Student: The target is a BetI-type transcriptional repressor C-terminal domain-containing protein from Mycobacteroides chelonae.

Target sequence: MNGNYWVSLVDQDRDSVLLFFEFCLNAARGTIARTEVAQELDMTRKSIATLLLRAGARLNQPLHAPPDELASVILALCSGYDLQQLVEPQSISPDVFISTLARFVERI

Starting binder: MAEEEIKELIKDFRDYKKSKGSKGEFTPISIKLVRVIVENYDDPDDILDFLEFLISQYPKQSKPNKKDGFDSYFDAFLYKFLRILYLILFILN

In silico complex, binder last:
């Protein structure tokens, strides 16, 4: 139940997810705005890292790794999940993905 | 104070959507959003409800073209960012 909303967002807006990957691939090939895409990814990682750092301080529980590195891994895991769901819907149980990510955040 | 910052963020988000991401009007909403969340992470259910609202207001992506090109791509980045923030706050609760 608790993760159903997050899962539905991939199904509800495949075009947004596809556009994200298309933009990243074009930037990687050097055909468009590589610097701007890299800046957006960096801002995304920094934002995630800030939230993780605040959560760790709130729980009086230091993070097991630098928050920037944790944020990069989270972004990569969510992106890989999105890509697999685009190609093979229901290939990964959403509950398994979410619970595994939660354990990753708690214990590296 | 957090309530006023949230209202400003909602207004900025709506203005961005209406302008279709015109140059000069796309601000780093991600920075403003994280600041609001971090300062008001006292009731994560309220923040999750706010994120659901923002996601619902940022739904449509169009195929890239000269008029909507980079703005459509940046919409896709913001959409993914909001989804990730939602997931992280959900997991941390």
């Amino acid at each position: 139940m608790n993760g159903n909303y997050w899962v539905s967002l991939v199904d509800q807006d495949r075009d947004s997810v596809l556009l994200f990957f298309e933009f990243c691939l074009n930037a990687a090939r050097g055909t468009i705005a590589r610097t701007e895409v890299a800046q957006e990814l960096d801002m995304t990682r920094k934002s995630i890292a800030t939230l993780l750092l605040r959560a760790g301080a709130r729980l009086n529980q230091p993070l097991h790794a630098p928050p920037d590195e944790l944020a990069s891994v989270i972004l990569a895991l969510c992106s890989g999940y999105d890509l697999q769901q685009l190609v093979e819907p229901q290939s990964i149980s959403p509950d398994v993905f979410i619970s595994t990510l939660a354990r990753f955040v708690e214990r590296i | 104070m957090a309530e006023e910052e949230i209202k400003e963020l909602i207004k900025d988000f709506r203005d961005y959507k209406k302008s279709k991401g015109s140059k000069g009007e796309f601000t780093p909403i991600s920075i403003k959003l994280v600041r609001v969340i971090v300062e008001n992470y006292d009731d994560p259910d309220d923040i999750l409800d706010f994120l659901e609202f923002l996601i619902s207001q940022y739904p449509k992506q169009s195929k890239p073209n000269k008029k909507d090109g980079f703005d459509s791509y940046f919409d896709a980045f913001l959409y993914k960012f909001l989804r990730i923030l939602y997931l992280i706050l959900f997991i941390l609760n």

Tutor: Every structure and binding outcome here is computed rather than measured.

Student: What do the binder edits S62H, Y73F and F77S do?

Tutor: This mutant is a better predicted binder and becomes the current lead, carrying all three forward. In helix 4, Y73 touches only target F23, whereas F73 also reaches F20, V37 and E40, which the binder's F77 previously covers. Shrinking residue 77 may free that largely hydrophobic patch for F73. Loop residue 62 has no stable contact either way, and the binder repositions.

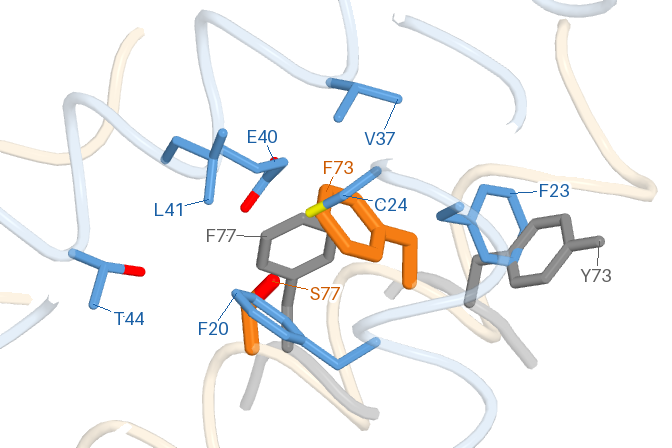
Y73F and F77S near target F20, F23, V37 and E40, with old side chains gray, new ones orange and target residues blue. Dashes in these pictures mark polar contacts in a single prediction; only those that persist from model to model count as bonds in the text.

Student: How about V36F, Y58N and Y79F?

Tutor: The mutant scores below the current lead. Residue 36 in helix 2 loses target Y5, and residue 58 in helix 3 loses M43. In helix 4, F79 keeps its packing against target L9 but loses D13 and, lacking a hydroxyl, the hydrogen bond to L9's backbone.

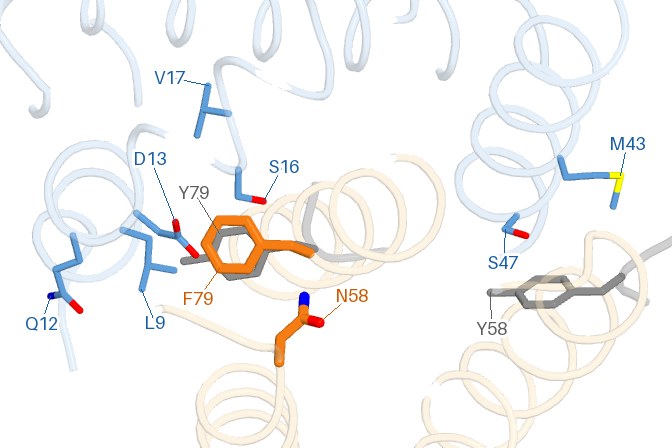
Y79F and Y58N with target L9, D13 and M43.

Student: And F73V, R83T and F90L, all in helix 4?

Tutor: They make a far poorer predicted binder. V73 retains only F23 of its old target partners, though it adds L19. T83 cannot form arginine's salt bridge to target D82, and L90 lets go of the target's N-terminus and I98. Any of these losses could matter.

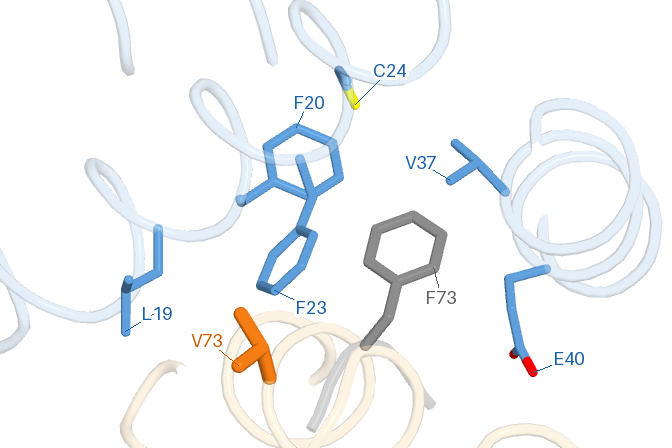
F73V beside target F20, F23, V37 and E40.

Student: What happens with F50L, Y79L and Y86M?

Tutor: This mutant scores far below the current lead. Helix 3 loses F50's packing on target T50, L51 and R54. Replacing the helix 4 tyrosines removes hydrogen bonds to the target backbone at L9 and N2, and M86 only grazes target Y5. These aliphatic replacements seem to cover less surface than the rings.

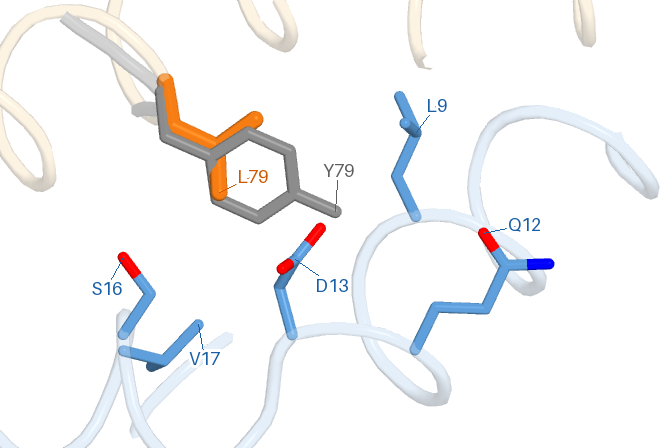
Y79L near target L9, D13 and S16.

Student: What about L33I, N40S, A76E and L87Y?

Tutor: The result is a far poorer predicted binder, with no reliable placement from which to read new contacts. In the current lead, helix 2's L33 and N40 touch target L9 and M1. Helix 4's A76 meets target F20, and L87 meets W6, I98 and L101. A charge against F20 is one plausible cost.

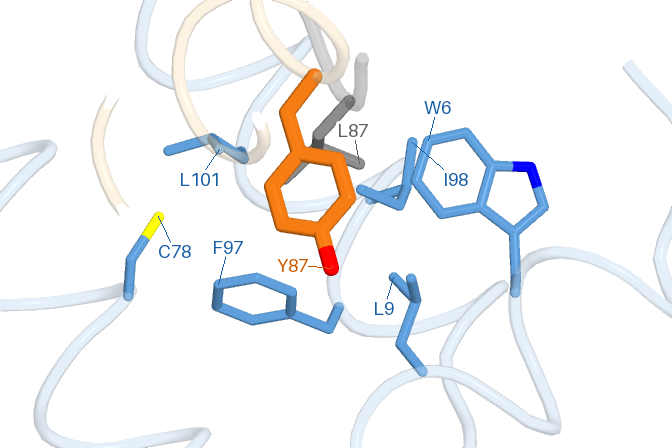
L87Y among target W6, I98 and L101.

Student: How do V36I, D42N, F70A and F90M fare?

Tutor: Together they score below the current lead. M90 keeps phenylalanine's target partners, loop residue N42 gains a hydrogen bond to target R58, and residue 70 stays marginal. However, I36 leaves target Y5 and the binder shifts, parting helix 2 from L9 and D13 too. The contacts single out no cause.

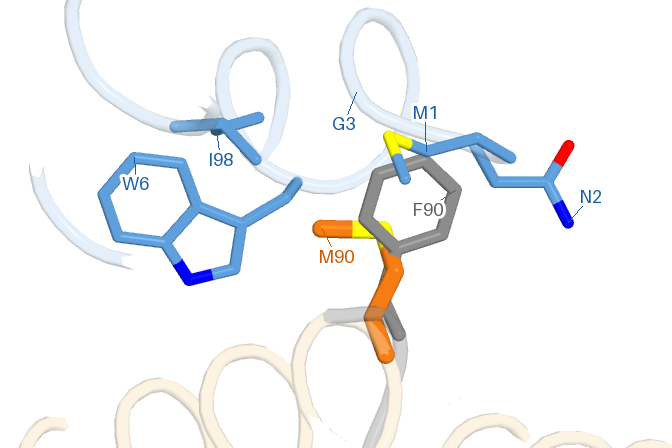
F90M beside target M1, N2, G3 and I98.

Student: And D46K, F81N and F90I?

Tutor: That is a poorer predicted binder. Reversing the charge at 46 in helix 3 removes salt bridges to target R54 and R58, which a lysine would tend to repel. In helix 4, N81 hydrogen-bonds to target S47 but gives up hydrophobic I48, while I90 holds only target N2.

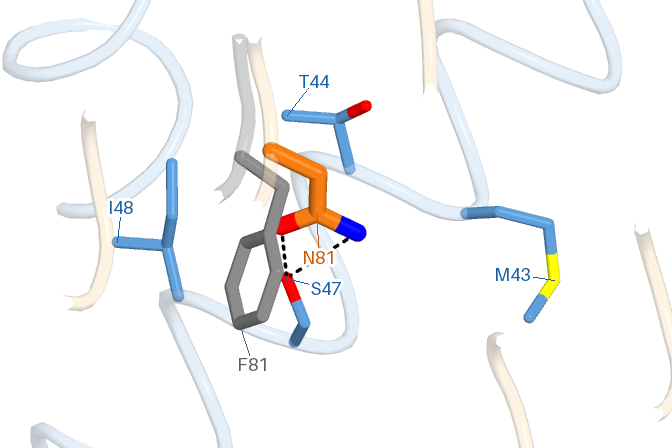
F81N with target T44, S47 and I48.

Student: What comes of Y16F, H62R and Y79F?

Tutor: The mutant scores below the current lead. Residue 16 in helix 1 and loop residue 62 make little contact before or after. F79 stays on target D13 but loses L9 as the binder moves, so reduced packing there may contribute.

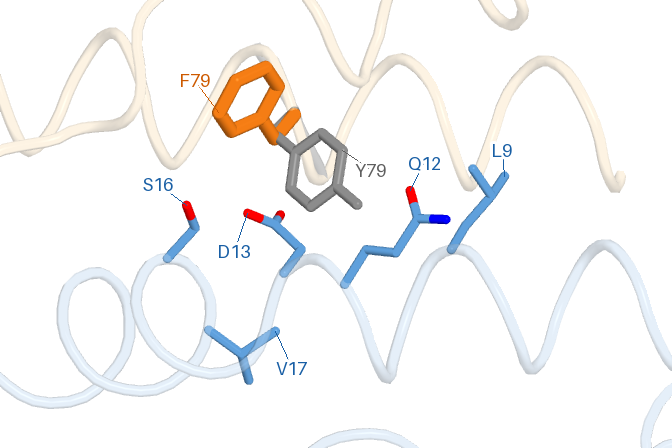
Y79F beside target L9, D13, S16 and V17.

Student: What about F70D, L85Y and L87R in helix 4?

Tutor: They give a far poorer predicted binder, whose position on the target is uncertain. The original F70 only brushes target E40, but L85 rests on target L51, and L87 among W6, I98 and L101. A bulkier ring and a charge probably suit those hydrophobic sites badly.

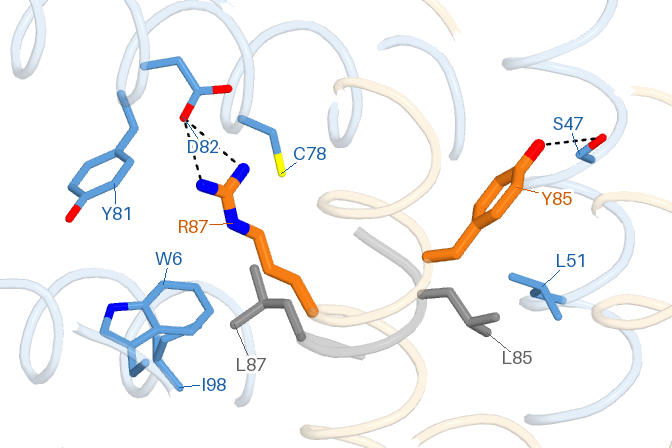
L87R and L85Y near target W6, L51 and I98.

Student: And Y16A, F81Q, R83Y and L87Y?

Tutor: This mutant scores below the current lead. A16 makes no lasting contact, Q81 trades target I48 for T44 and a hydrogen bond to S47, and Y83 loses the salt bridge to target D82. Y87 still meets target W6 and I98, so tyrosine can fit there in a shifted arrangement, though without L101.

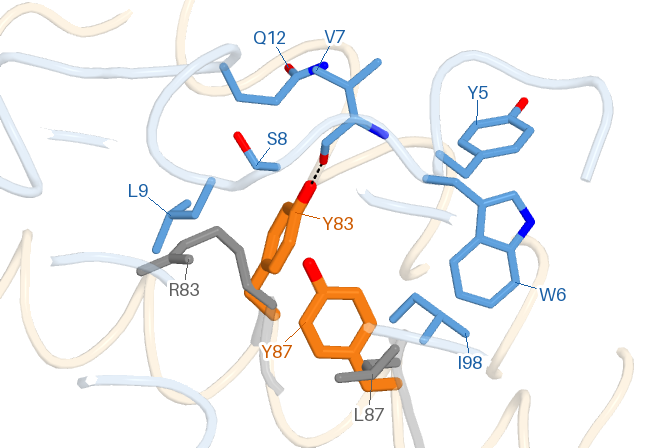
L87Y and R83Y with target W6, V7, L9 and I98.

Student: How do L33I, Y58N, H62Y and I88M compare?

Tutor: They score far below the current lead. I33 and N58 lose target L9 and M43, respectively, and Y62 merely skims target S16. In helix 4, M88 keeps target I74 but drops L51. Thinner hydrophobic packing across three helices may add up.

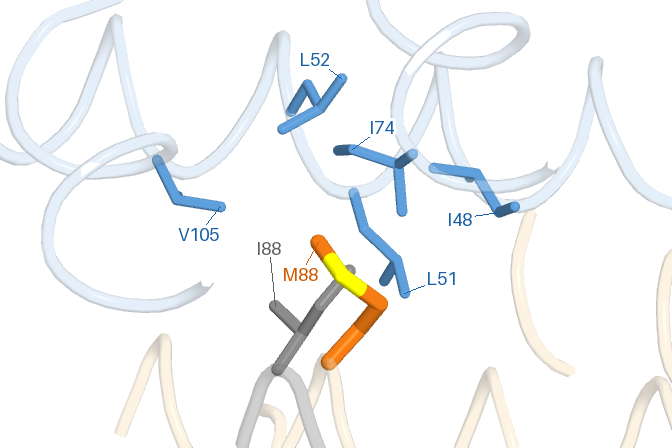
I88M among target I48, L51 and I74.

Student: What do I29N, Y79T and K80L do?

Tutor: They produce a far poorer predicted binder. N29 in helix 2 gains a hydrogen bond to target D13, but T79 hardly reaches that residue and loses L9. In helix 4, L80 keeps target F20 while losing lysine's hydrogen bond to S79 and salt bridge to D82. This partly polar site may need more than a hydrocarbon side chain.

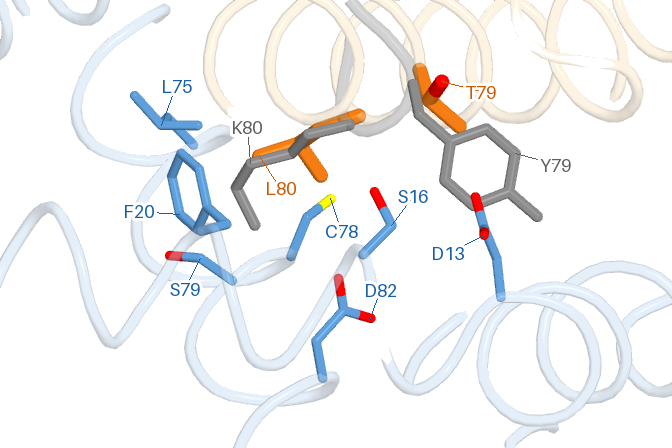
K80L and Y79T near target D13, F20, S79 and D82.

Student: And S72E, K80H and F81L, again in helix 4?

Tutor: The mutant scores about level with the current lead, which stays. H80 preserves the target F20 contact and S79 hydrogen bond without the D82 salt bridge, suggesting that this bridge is dispensable here. L81 offers nonpolar packing on target T44 and S47, and residue 72 moves from target F23 to L19.

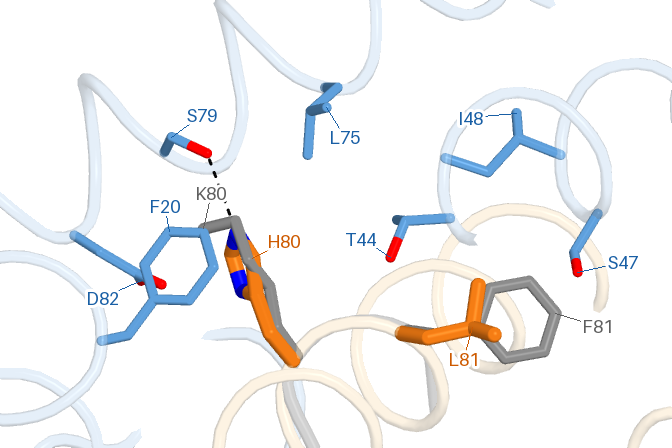
K80H and F81L with target F20, S47, S79 and D82.

Student: What about F26I, P59I, Y79F and I91V?

Tutor: This mutant scores above the current lead and replaces it, with all four edits kept. F79 gives up the backbone hydrogen bond but spreads across target L9, D13, S16 and V17. Since Y79F also appears in poorer mutants with narrower contacts, broad packing may matter more than the hydroxyl. V91, ending helix 4, moves from target L101 and A102 to N2, G3 and I98. Neither loop residue I26 nor helix 3's I59 holds a contact, though the binder's H62 now reaches target Q39 and M43. No edit can take sole credit.

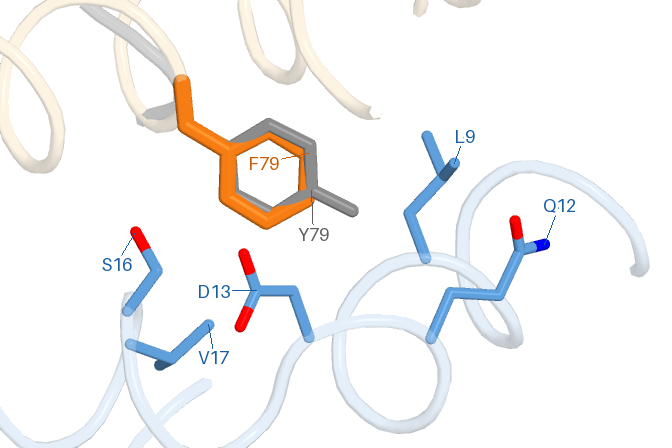
Y79F with target L9, D13, S16 and V17.

Student: From there, how do Y41F, G69P and F90I fare?

Tutor: They yield a poorer predicted binder. In the loops, F41 gains packing on target R58 and L59, while residue 69 remains peripheral. I90 touches target N2 and I98 but loses F90's backbone hydrogen bond to N2, perhaps because the whole binder shifts.

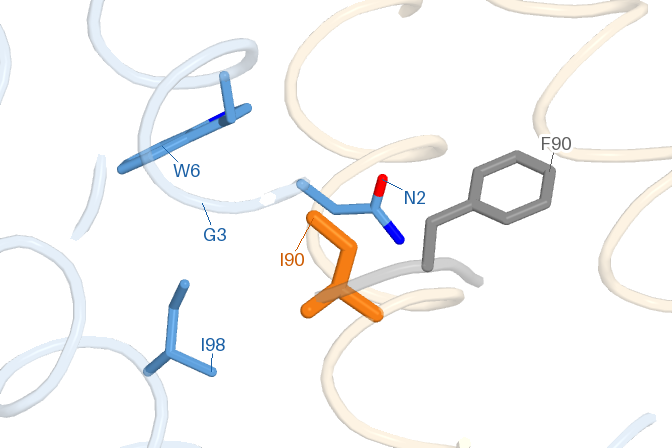
F90I near target N2, G3 and I98.

Student: And L33F, Y58F and L87I?

Tutor: The mutant scores far below the current lead, which the contacts do not readily explain. F33 adds target W6, F58 keeps M43, and I87 adds I98 and L101. Elsewhere, binder H62 loses target Q39 and M43, and F79 loses L9. More contacts at the edited sites need not mean a better design.

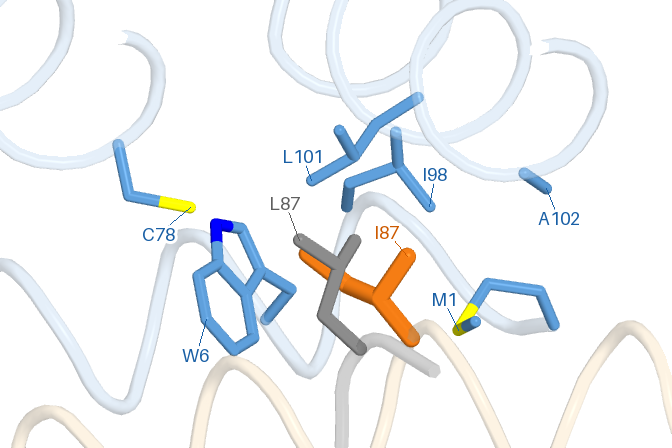
L87I among target W6, I98 and L101.

Student: Which design is best overall?

Tutor: The current lead, a far better predicted binder than the start, with a confidently modelled interface. It carries F26I, P59I, S62H, Y73F, F77S, Y79F and I91V.

Its sequence: MAEEEIKELIKDFRDYKKSKGSKGEITPISIKLVRVIVENYDDPDDILDFLEFLISQYIKQHKPNKKDGFDSFFDASLFKFLRILYLILFVLN

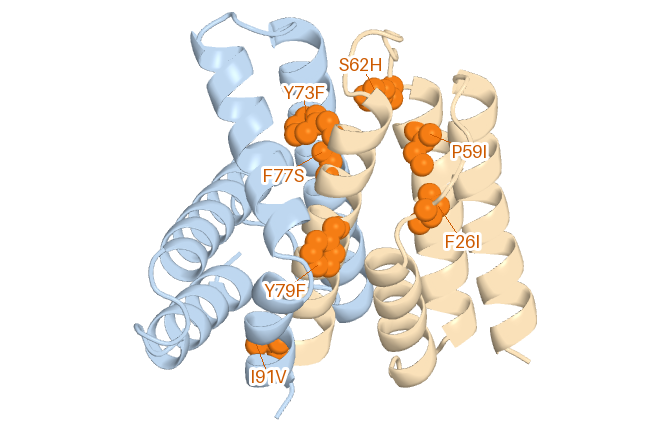
The final complex, with the target pale blue, the binder pale orange and side chains that differ from the start as orange spheres.

Student: So what does this target want from a binder?

Tutor: The edits come in groups, so each preference is an inference. The predictions favor an interface carried by helix 4, with F73 on the target's F20, F23 and V37 patch, small neighbors at 76 and 77, and a broadly packed ring at 79. They favor aromatics at 86 and 90 by the target's N-terminus, leucine at 87 against W6, and hydrophobic residues at 81, 84, 85 and 88 around target I48 and L51.

Among polar contacts, they favor a hydrogen-bonding residue at 80 for target S79, R83 for target D82, and D46 for target R54 and R58, with F50 and Y58 adding packing from helix 3. They argue against charges at 76 or 87, a positive residue at 46, and replacing the rings at 73, 79, 86 or 90 with nonaromatic side chains.